Scientist: A leucine on a helix of the Brevundimonas response regulator receiver lies in a hydrophobic patch bordered by acidic residues. That patch is the site for our minibinder.

The target sequence is: MSDAVRGRRILVVEDEALVAMLLETMLEDMGFRPVGPVGDIDTALEVLADDSMLDGALLDVNVAGREVFPVAAALKAKGVPFVFSTGYGEGGLPEEWRGQPTIQKPFTEDAVRTALFKALGVATV

The starting binder is: QKAWLRSAIRRLERIGDPQFRSLIRHNKKVLRELEAGGPFRLTDEEFAVLRALVETLIANWARAAAQ

Modelled complex:
Amino acid sequence: MSDAVRGRRILVVEDEALVAMLLETMLEDMGFRPVGPVGDIDTALEVLADDSMLDGALLDVNVAGREVFPVAAALKAKGVPFVFSTGYGEGGLPEEWRGQPTIQKPFTEDAVRTALFKALGVATV
Amino acid sequence: QKAWLRSAIRRLERIGDPQFRSLIRHNKKVLRELEAGGPFRLTDEEFAVLRALVETLIANWARAAAQ
Repeated sequence: MSDAVRGRRILVVEDEALVAMLLETMLEDMGFRPVGPVGDIDTALEVLADDSMLDGALLDVNVAGREVFPVAAALKAKGVPFVFSTGYGEGGLPEEWRGQPTIQKPFTEDAVRTALFKALGVATV
Repeated sequence: QKAWLRSAIRRLERIGDPQFRSLIRHNKKVLRELEAGGPFRLTDEEFAVLRALVETLIANWARAAAQ
């Protein structure tokens, strides 16, 4: 398919190991390079501090009992686009995060691709 | 765990929808690790999460296909 996203580095923040592994598989199949995955907020923040360039991120809103918004704020400060992943029936995002591309669990590869390409500003054809 | 994964892979392959390509590859990878007899282990809880994810995605696909 397109080389437009080939090698772009996408941080995955997800605390369910097999879901994180599935996301890695999906990203690889799209041509991305998964970073992490990481299962907690503090580790995610360490990766952001250590990695000079991330191209994007996929953020589970609730990670190990905490909301992911400190990681989202750090990504925004760095100008790194991201997508939220939400569980069934979760309420809307706080006002400051409304408008961010969001996918709902359980997600398909197409849903992940569409949301991530939207966040990255890449055409989905 | 292994028997269920074999069945899930067959079900997903029979459906043949490209949206499941990564999920099939993922389930095959998990099965190979379990069959290899090495240190890879799944708790019942971890397996239940995977099973629920797969079953929900198949049910959603079937519902959409019926429309």

How do they meet?

Colleague: Binder helix 2 lies along that leucine, target L18, and its neighbours M21, L22, T25, M26 and D29. Binder helix 3 reaches from there to the target loop carrying P106. Every structure and binding outcome here comes from computation, not experiment.

Scientist: What does S22→H/V30→L do?

Colleague: Predicted affinity is much lower. In helix 2, binder S22 rests against target M26 and hydrogen-bonds to D29 and E109, while binder V30 touches target M21. Larger side chains may crowd these spots, but the design has no reliable pose to show it.

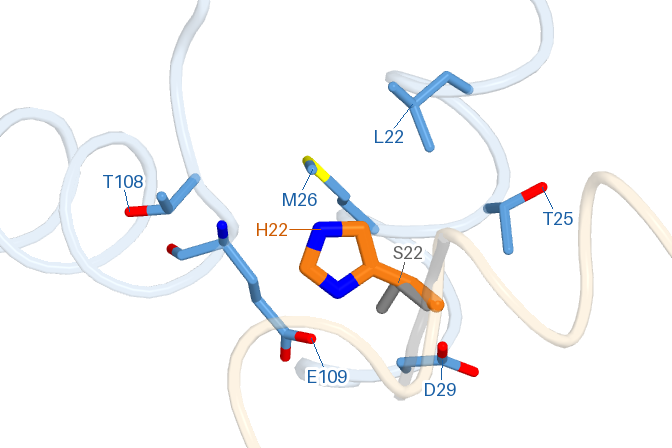
S22→H is overlaid on the earlier pose near target M26, D29 and E109, with the old side chain gray, the new one orange and target residues blue. In every panel, a dashed line is a polar contact in that particular model; a bond that most other predictions lack is treated as absent in the text.

Scientist: And L23→M/R25→Y, both in helix 2?

Colleague: That lowers predicted affinity. Binder L23 originally meets target L22, and binder R25 lies against target T25 and forms a salt bridge with D29. The new contacts are uncertain, though tyrosine cannot supply arginine's positive charge.

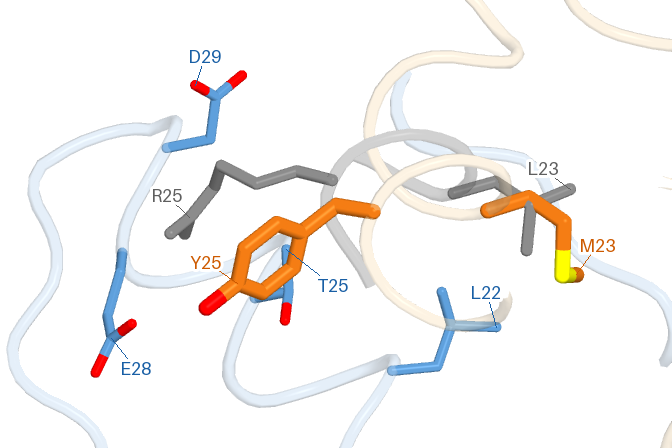
L23→M/R25→Y is shown with target L22, T25 and D29.

Scientist: What about R25→Y alone?

Colleague: Predicted affinity falls far below that of the start, plausibly because the salt bridge to target D29 is gone. Binder M23 may soften the loss in the paired design, but neither has a dependable pose.

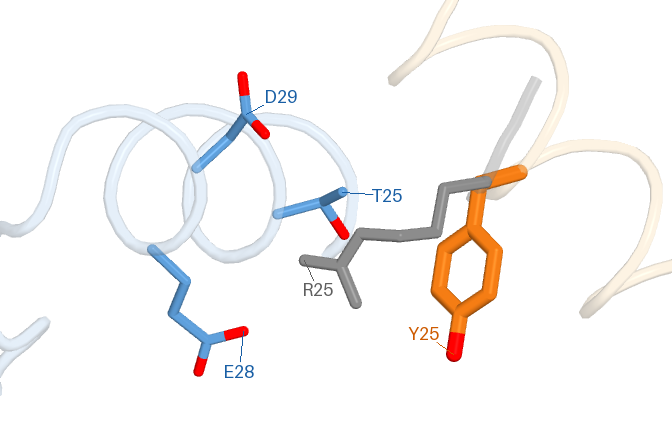
R25→Y appears beside target T25, E28 and D29.

Scientist: How does S22→N/H26→Q fare?

Colleague: It gives much lower predicted affinity. Binder H26, in helix 2, nestles among target L18, M21 and L22 and hydrogen-bonds to the L18 backbone. Glutamine may replace that ring poorly, but the placement is unresolved and binder S22 changes too.

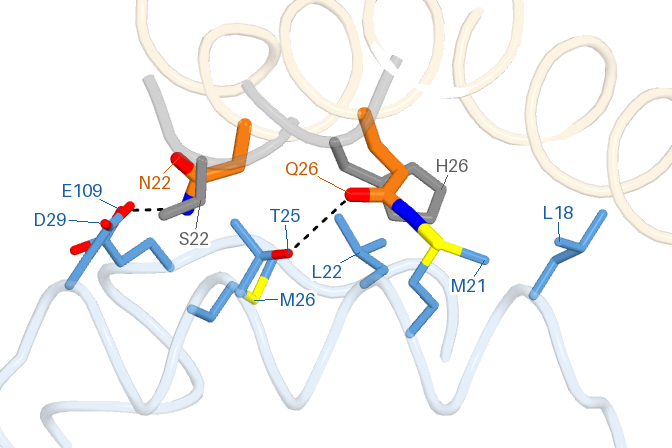
S22→N/H26→Q is drawn with target L18, M21, L22, M26 and D29.

Scientist: What happens with K29→R/E46→A?

Colleague: Predicted affinity is lower. Binder K29 in helix 2 leans on target M21, while binder E46 in helix 3 only grazes target L18. With no trustworthy new pose, these contacts leave the loss unexplained.

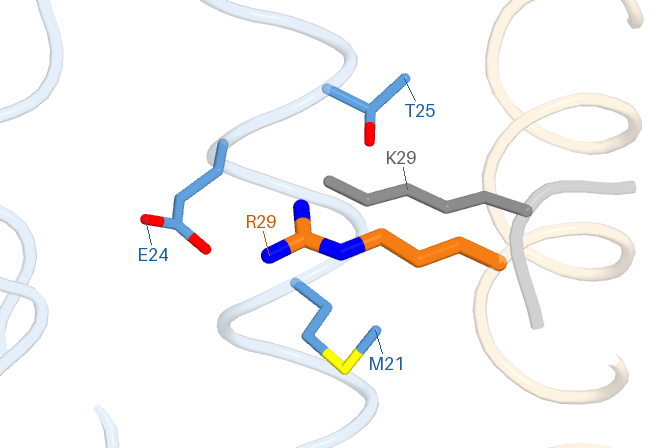
K29→R is shown near target M21, E24 and T25.

Scientist: And V30→F/T56→W?

Colleague: The pair sharply lowers predicted affinity. Binder V30 meets target M21, and binder T56 in helix 3 meets target P106. Large aromatics may not fit where these small branched residues sit, although their placement is uncertain.

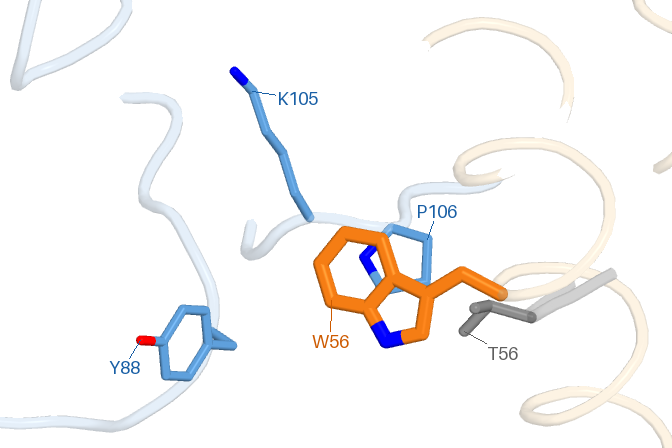
T56→W appears with target Y88, K105 and P106.

Scientist: What about H26→N/L57→V?

Colleague: Predicted affinity is again much lower. Both mutations shrink a contacting side chain: binder H26 against the target helix, and binder L57, in helix 3, against target P106. Lost packing is a reasonable guess, with no firm pose to support it.

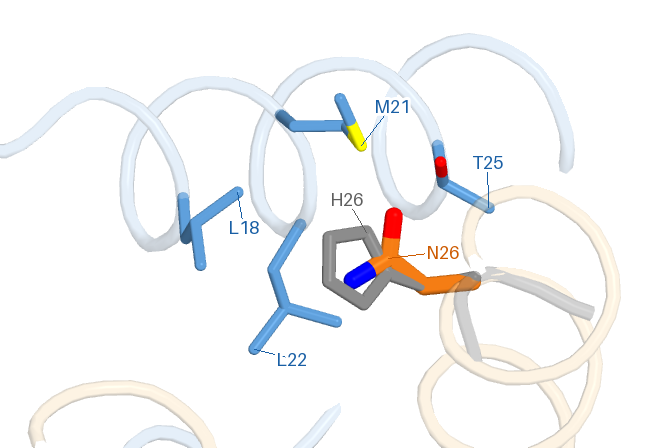
H26→N is drawn among target L18, M21, L22 and T25.

Scientist: How does L23→I/V49→N compare?

Colleague: It has lower predicted affinity than the start. Binder L23 contacts target L22, and binder V49 in helix 3 brushes target E16 and V19. Either altered branching or added polarity could matter, but the new arrangement is unclear.

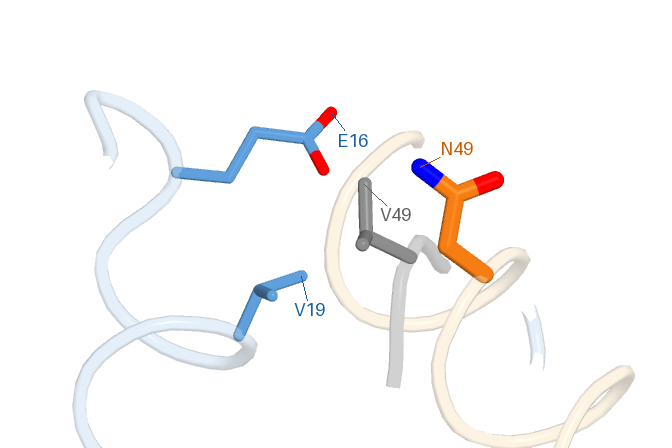
V49→N is shown beside target E16 and V19.

Scientist: And S22→Y by itself?

Colleague: Predicted affinity comes out lower. Tyrosine's ring may be awkward in the space serine occupies by target M26, D29 and E109, though no reliable pose emerges.

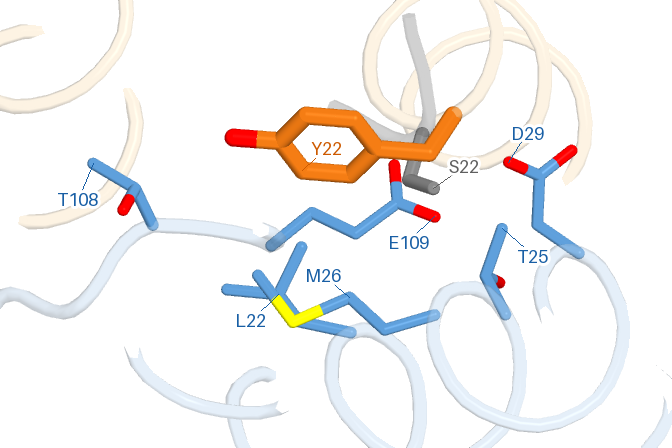
S22→Y appears near target M26, D29 and E109.

Scientist: What does L50→N do in helix 3?

Colleague: Predicted affinity is much higher, making this the best design so far. Asparagine touches target L18, as leucine does. Meanwhile binder H26 gains contact with target T25 and loses its hydrogen bond to the L18 backbone. The smaller, polar residue may let the helices settle differently, but the contacts don't explain so large a gain.

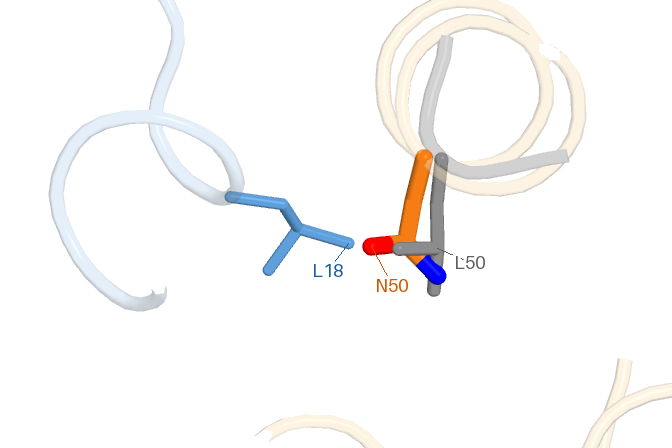
L50→N is shown with target L18.

Scientist: Keeping N50, what about Q19→M/L53→F?

Colleague: That raises predicted affinity, and both mutations carry forward. In helix 3, binder L53 contacts target L22, whereas F53 reaches target V19, L22, P106 and F107. The ring plausibly helps by spanning the hydrophobic surface between helix and loop. Binder position 19, in helix 2, only skims target T108 either way, but its share cannot be separated.

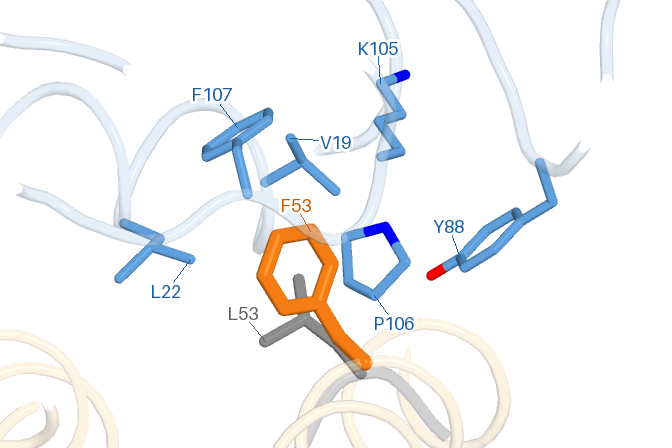
L53→F is drawn among target V19, L22, P106 and F107.

Scientist: And adding E33→L/L42→V?

Colleague: Predicted affinity is higher, so this becomes the best design so far. Binder E33 in helix 2 has no stable target contact, while L33 just brushes target M21. In the binder loop, V42 keeps leucine's contact with target L18. A salt bridge from binder K29 to target E28, present in the preceding design, disappears. A better hydrophobic fit is possible, but neither mutation is isolated.

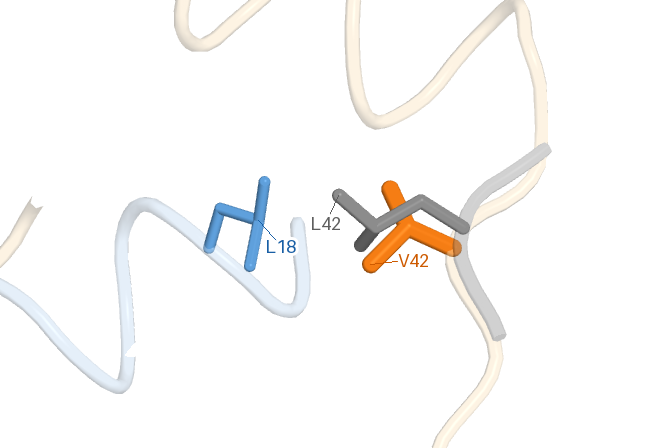
L42→V appears beside target L18.

Scientist: From there, what does H26→L/K29→P give?

Colleague: Much lower predicted affinity, and no dependable pose. It removes the histidine ring from target L18, M21 and L22, and the lysine from target M21. Proline may also distort binder helix 2, since it lacks a backbone hydrogen-bond donor.

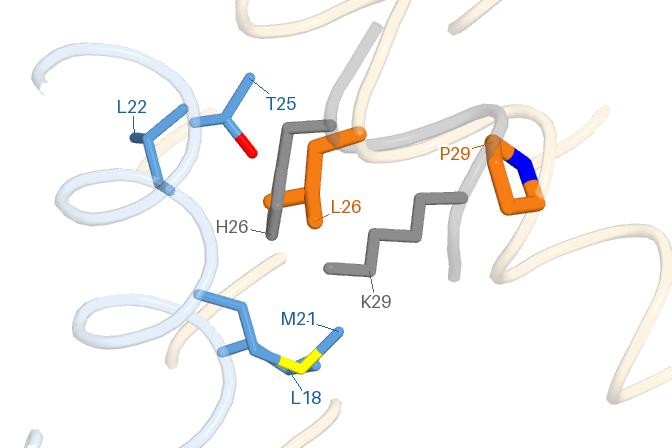
H26→L/K29→P is shown with target L18, M21, L22 and T25.

Scientist: How about K29→M/F47→I?

Colleague: Predicted affinity drops a long way. Binder position 29 shifts from target M21 to T25, while position 47 in helix 3 still only grazes target L18. Target M21 gains binder L33 but loses the loop residue F40, and binder R25 packs less against target D29. That rearrangement may be the cost.

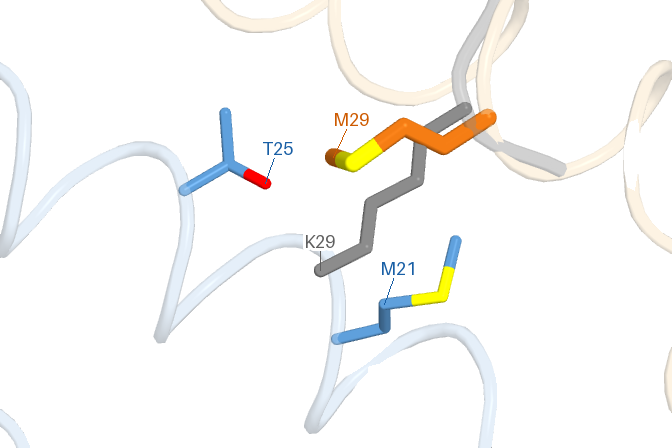
K29→M is drawn near target M21 and T25.

Scientist: And F40→E/L57→F?

Colleague: Here predicted affinity is far lower. Binder F40 covers target M21, whereas E40 makes no lasting contact. Binder F57 keeps target P106 and adds T108, and binder K29 regains its salt bridge with target E28. Uncovering the methionine may outweigh those additions, though F57 could also contribute to the loss.

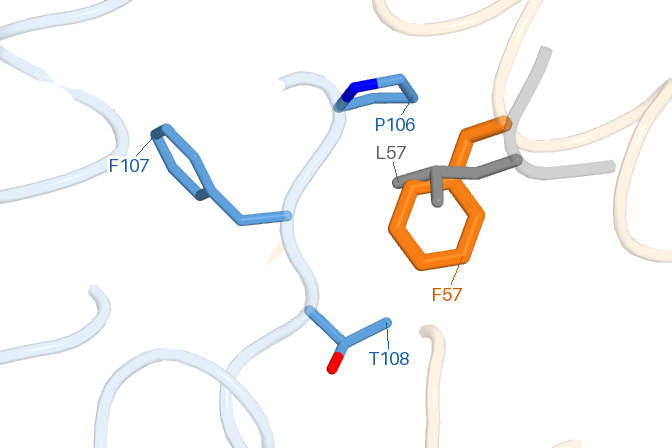
L57→F appears with target P106, F107 and T108.

Scientist: What happens with R25→H/V42→E?

Colleague: This lowers predicted affinity. Binder H25 still touches target T25, but a hydrogen bond replaces the salt bridge to D29. Binder E42 puts a charge against hydrophobic target L18, and binder E46 comes near the like-charged target E16. Binder V30, F40 and V49 lose packing while K29 and L33 gain some. Poorer charge matching is a plausible cause.

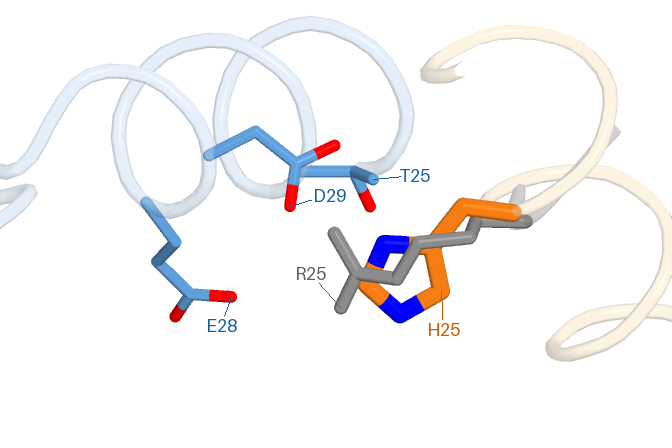
R25→H is shown beside target T25, E28 and D29.

Scientist: And S22→I?

Colleague: Predicted affinity is essentially unchanged, so serine stays. Isoleucine gives up the hydrogen bonds to target D29 and E109 but packs against both, along with T25 and M26. Binder R21 gains a salt bridge to target D29 as binder R25 loses packing there. These exchanges seem to balance, so serine's hydrogen bonds look replaceable in this design.

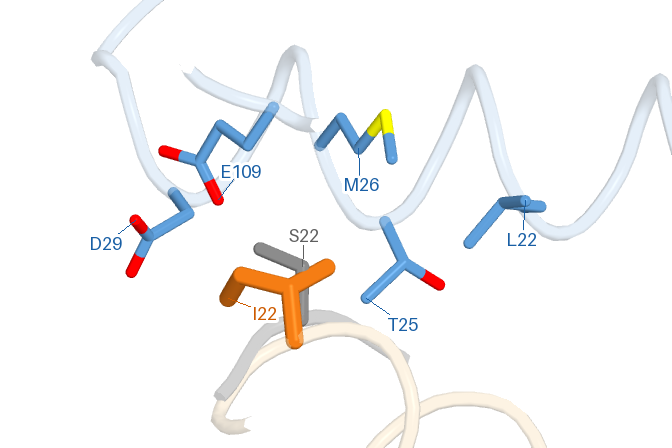
S22→I is drawn with target T25, M26, D29 and E109.

Scientist: Which design is best overall?

Colleague: The one carrying Q19→M/E33→L/L42→V/L50→N/L53→F, with a confidently modelled interface and much higher predicted affinity than the start.

Its sequence is: QKAWLRSAIRRLERIGDPMFRSLIRHNKKVLRLLEAGGPFRVTDEEFAVNRAFVETLIANWARAAAQ

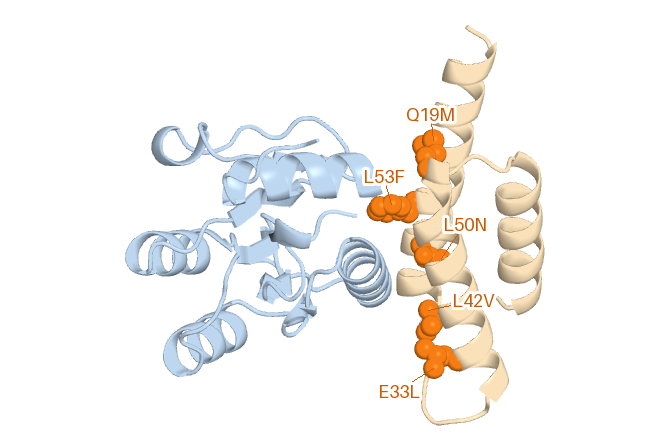
The whole final complex shows the target in pale blue, the binder in pale orange and side chains that differ from the start as orange spheres.

Scientist: So what does this target want from a binder?

Colleague: The predictions favor covering target L18, M21 and L22 with binder H26 and the hydrophobic L23, V30, F40 and V42. Yet at binder position 50 they strongly prefer asparagine to leucine, the only gain traced to a single mutation. They also favor designs with aromatic F53 spanning the target's helix and loop, T56 and L57 against target P106, and positive R25 paired with target D29.

Binder position 22 accepts serine or isoleucine in the best design, while tyrosine lowers predicted affinity in the starting one. The predictions disfavor tyrosine at binder position 25 as well. With less certainty, because the mutations come in pairs, they argue against replacing binder H26 or K29, placing acids at 40 or 42, and putting bulky aromatics at 30 and 56.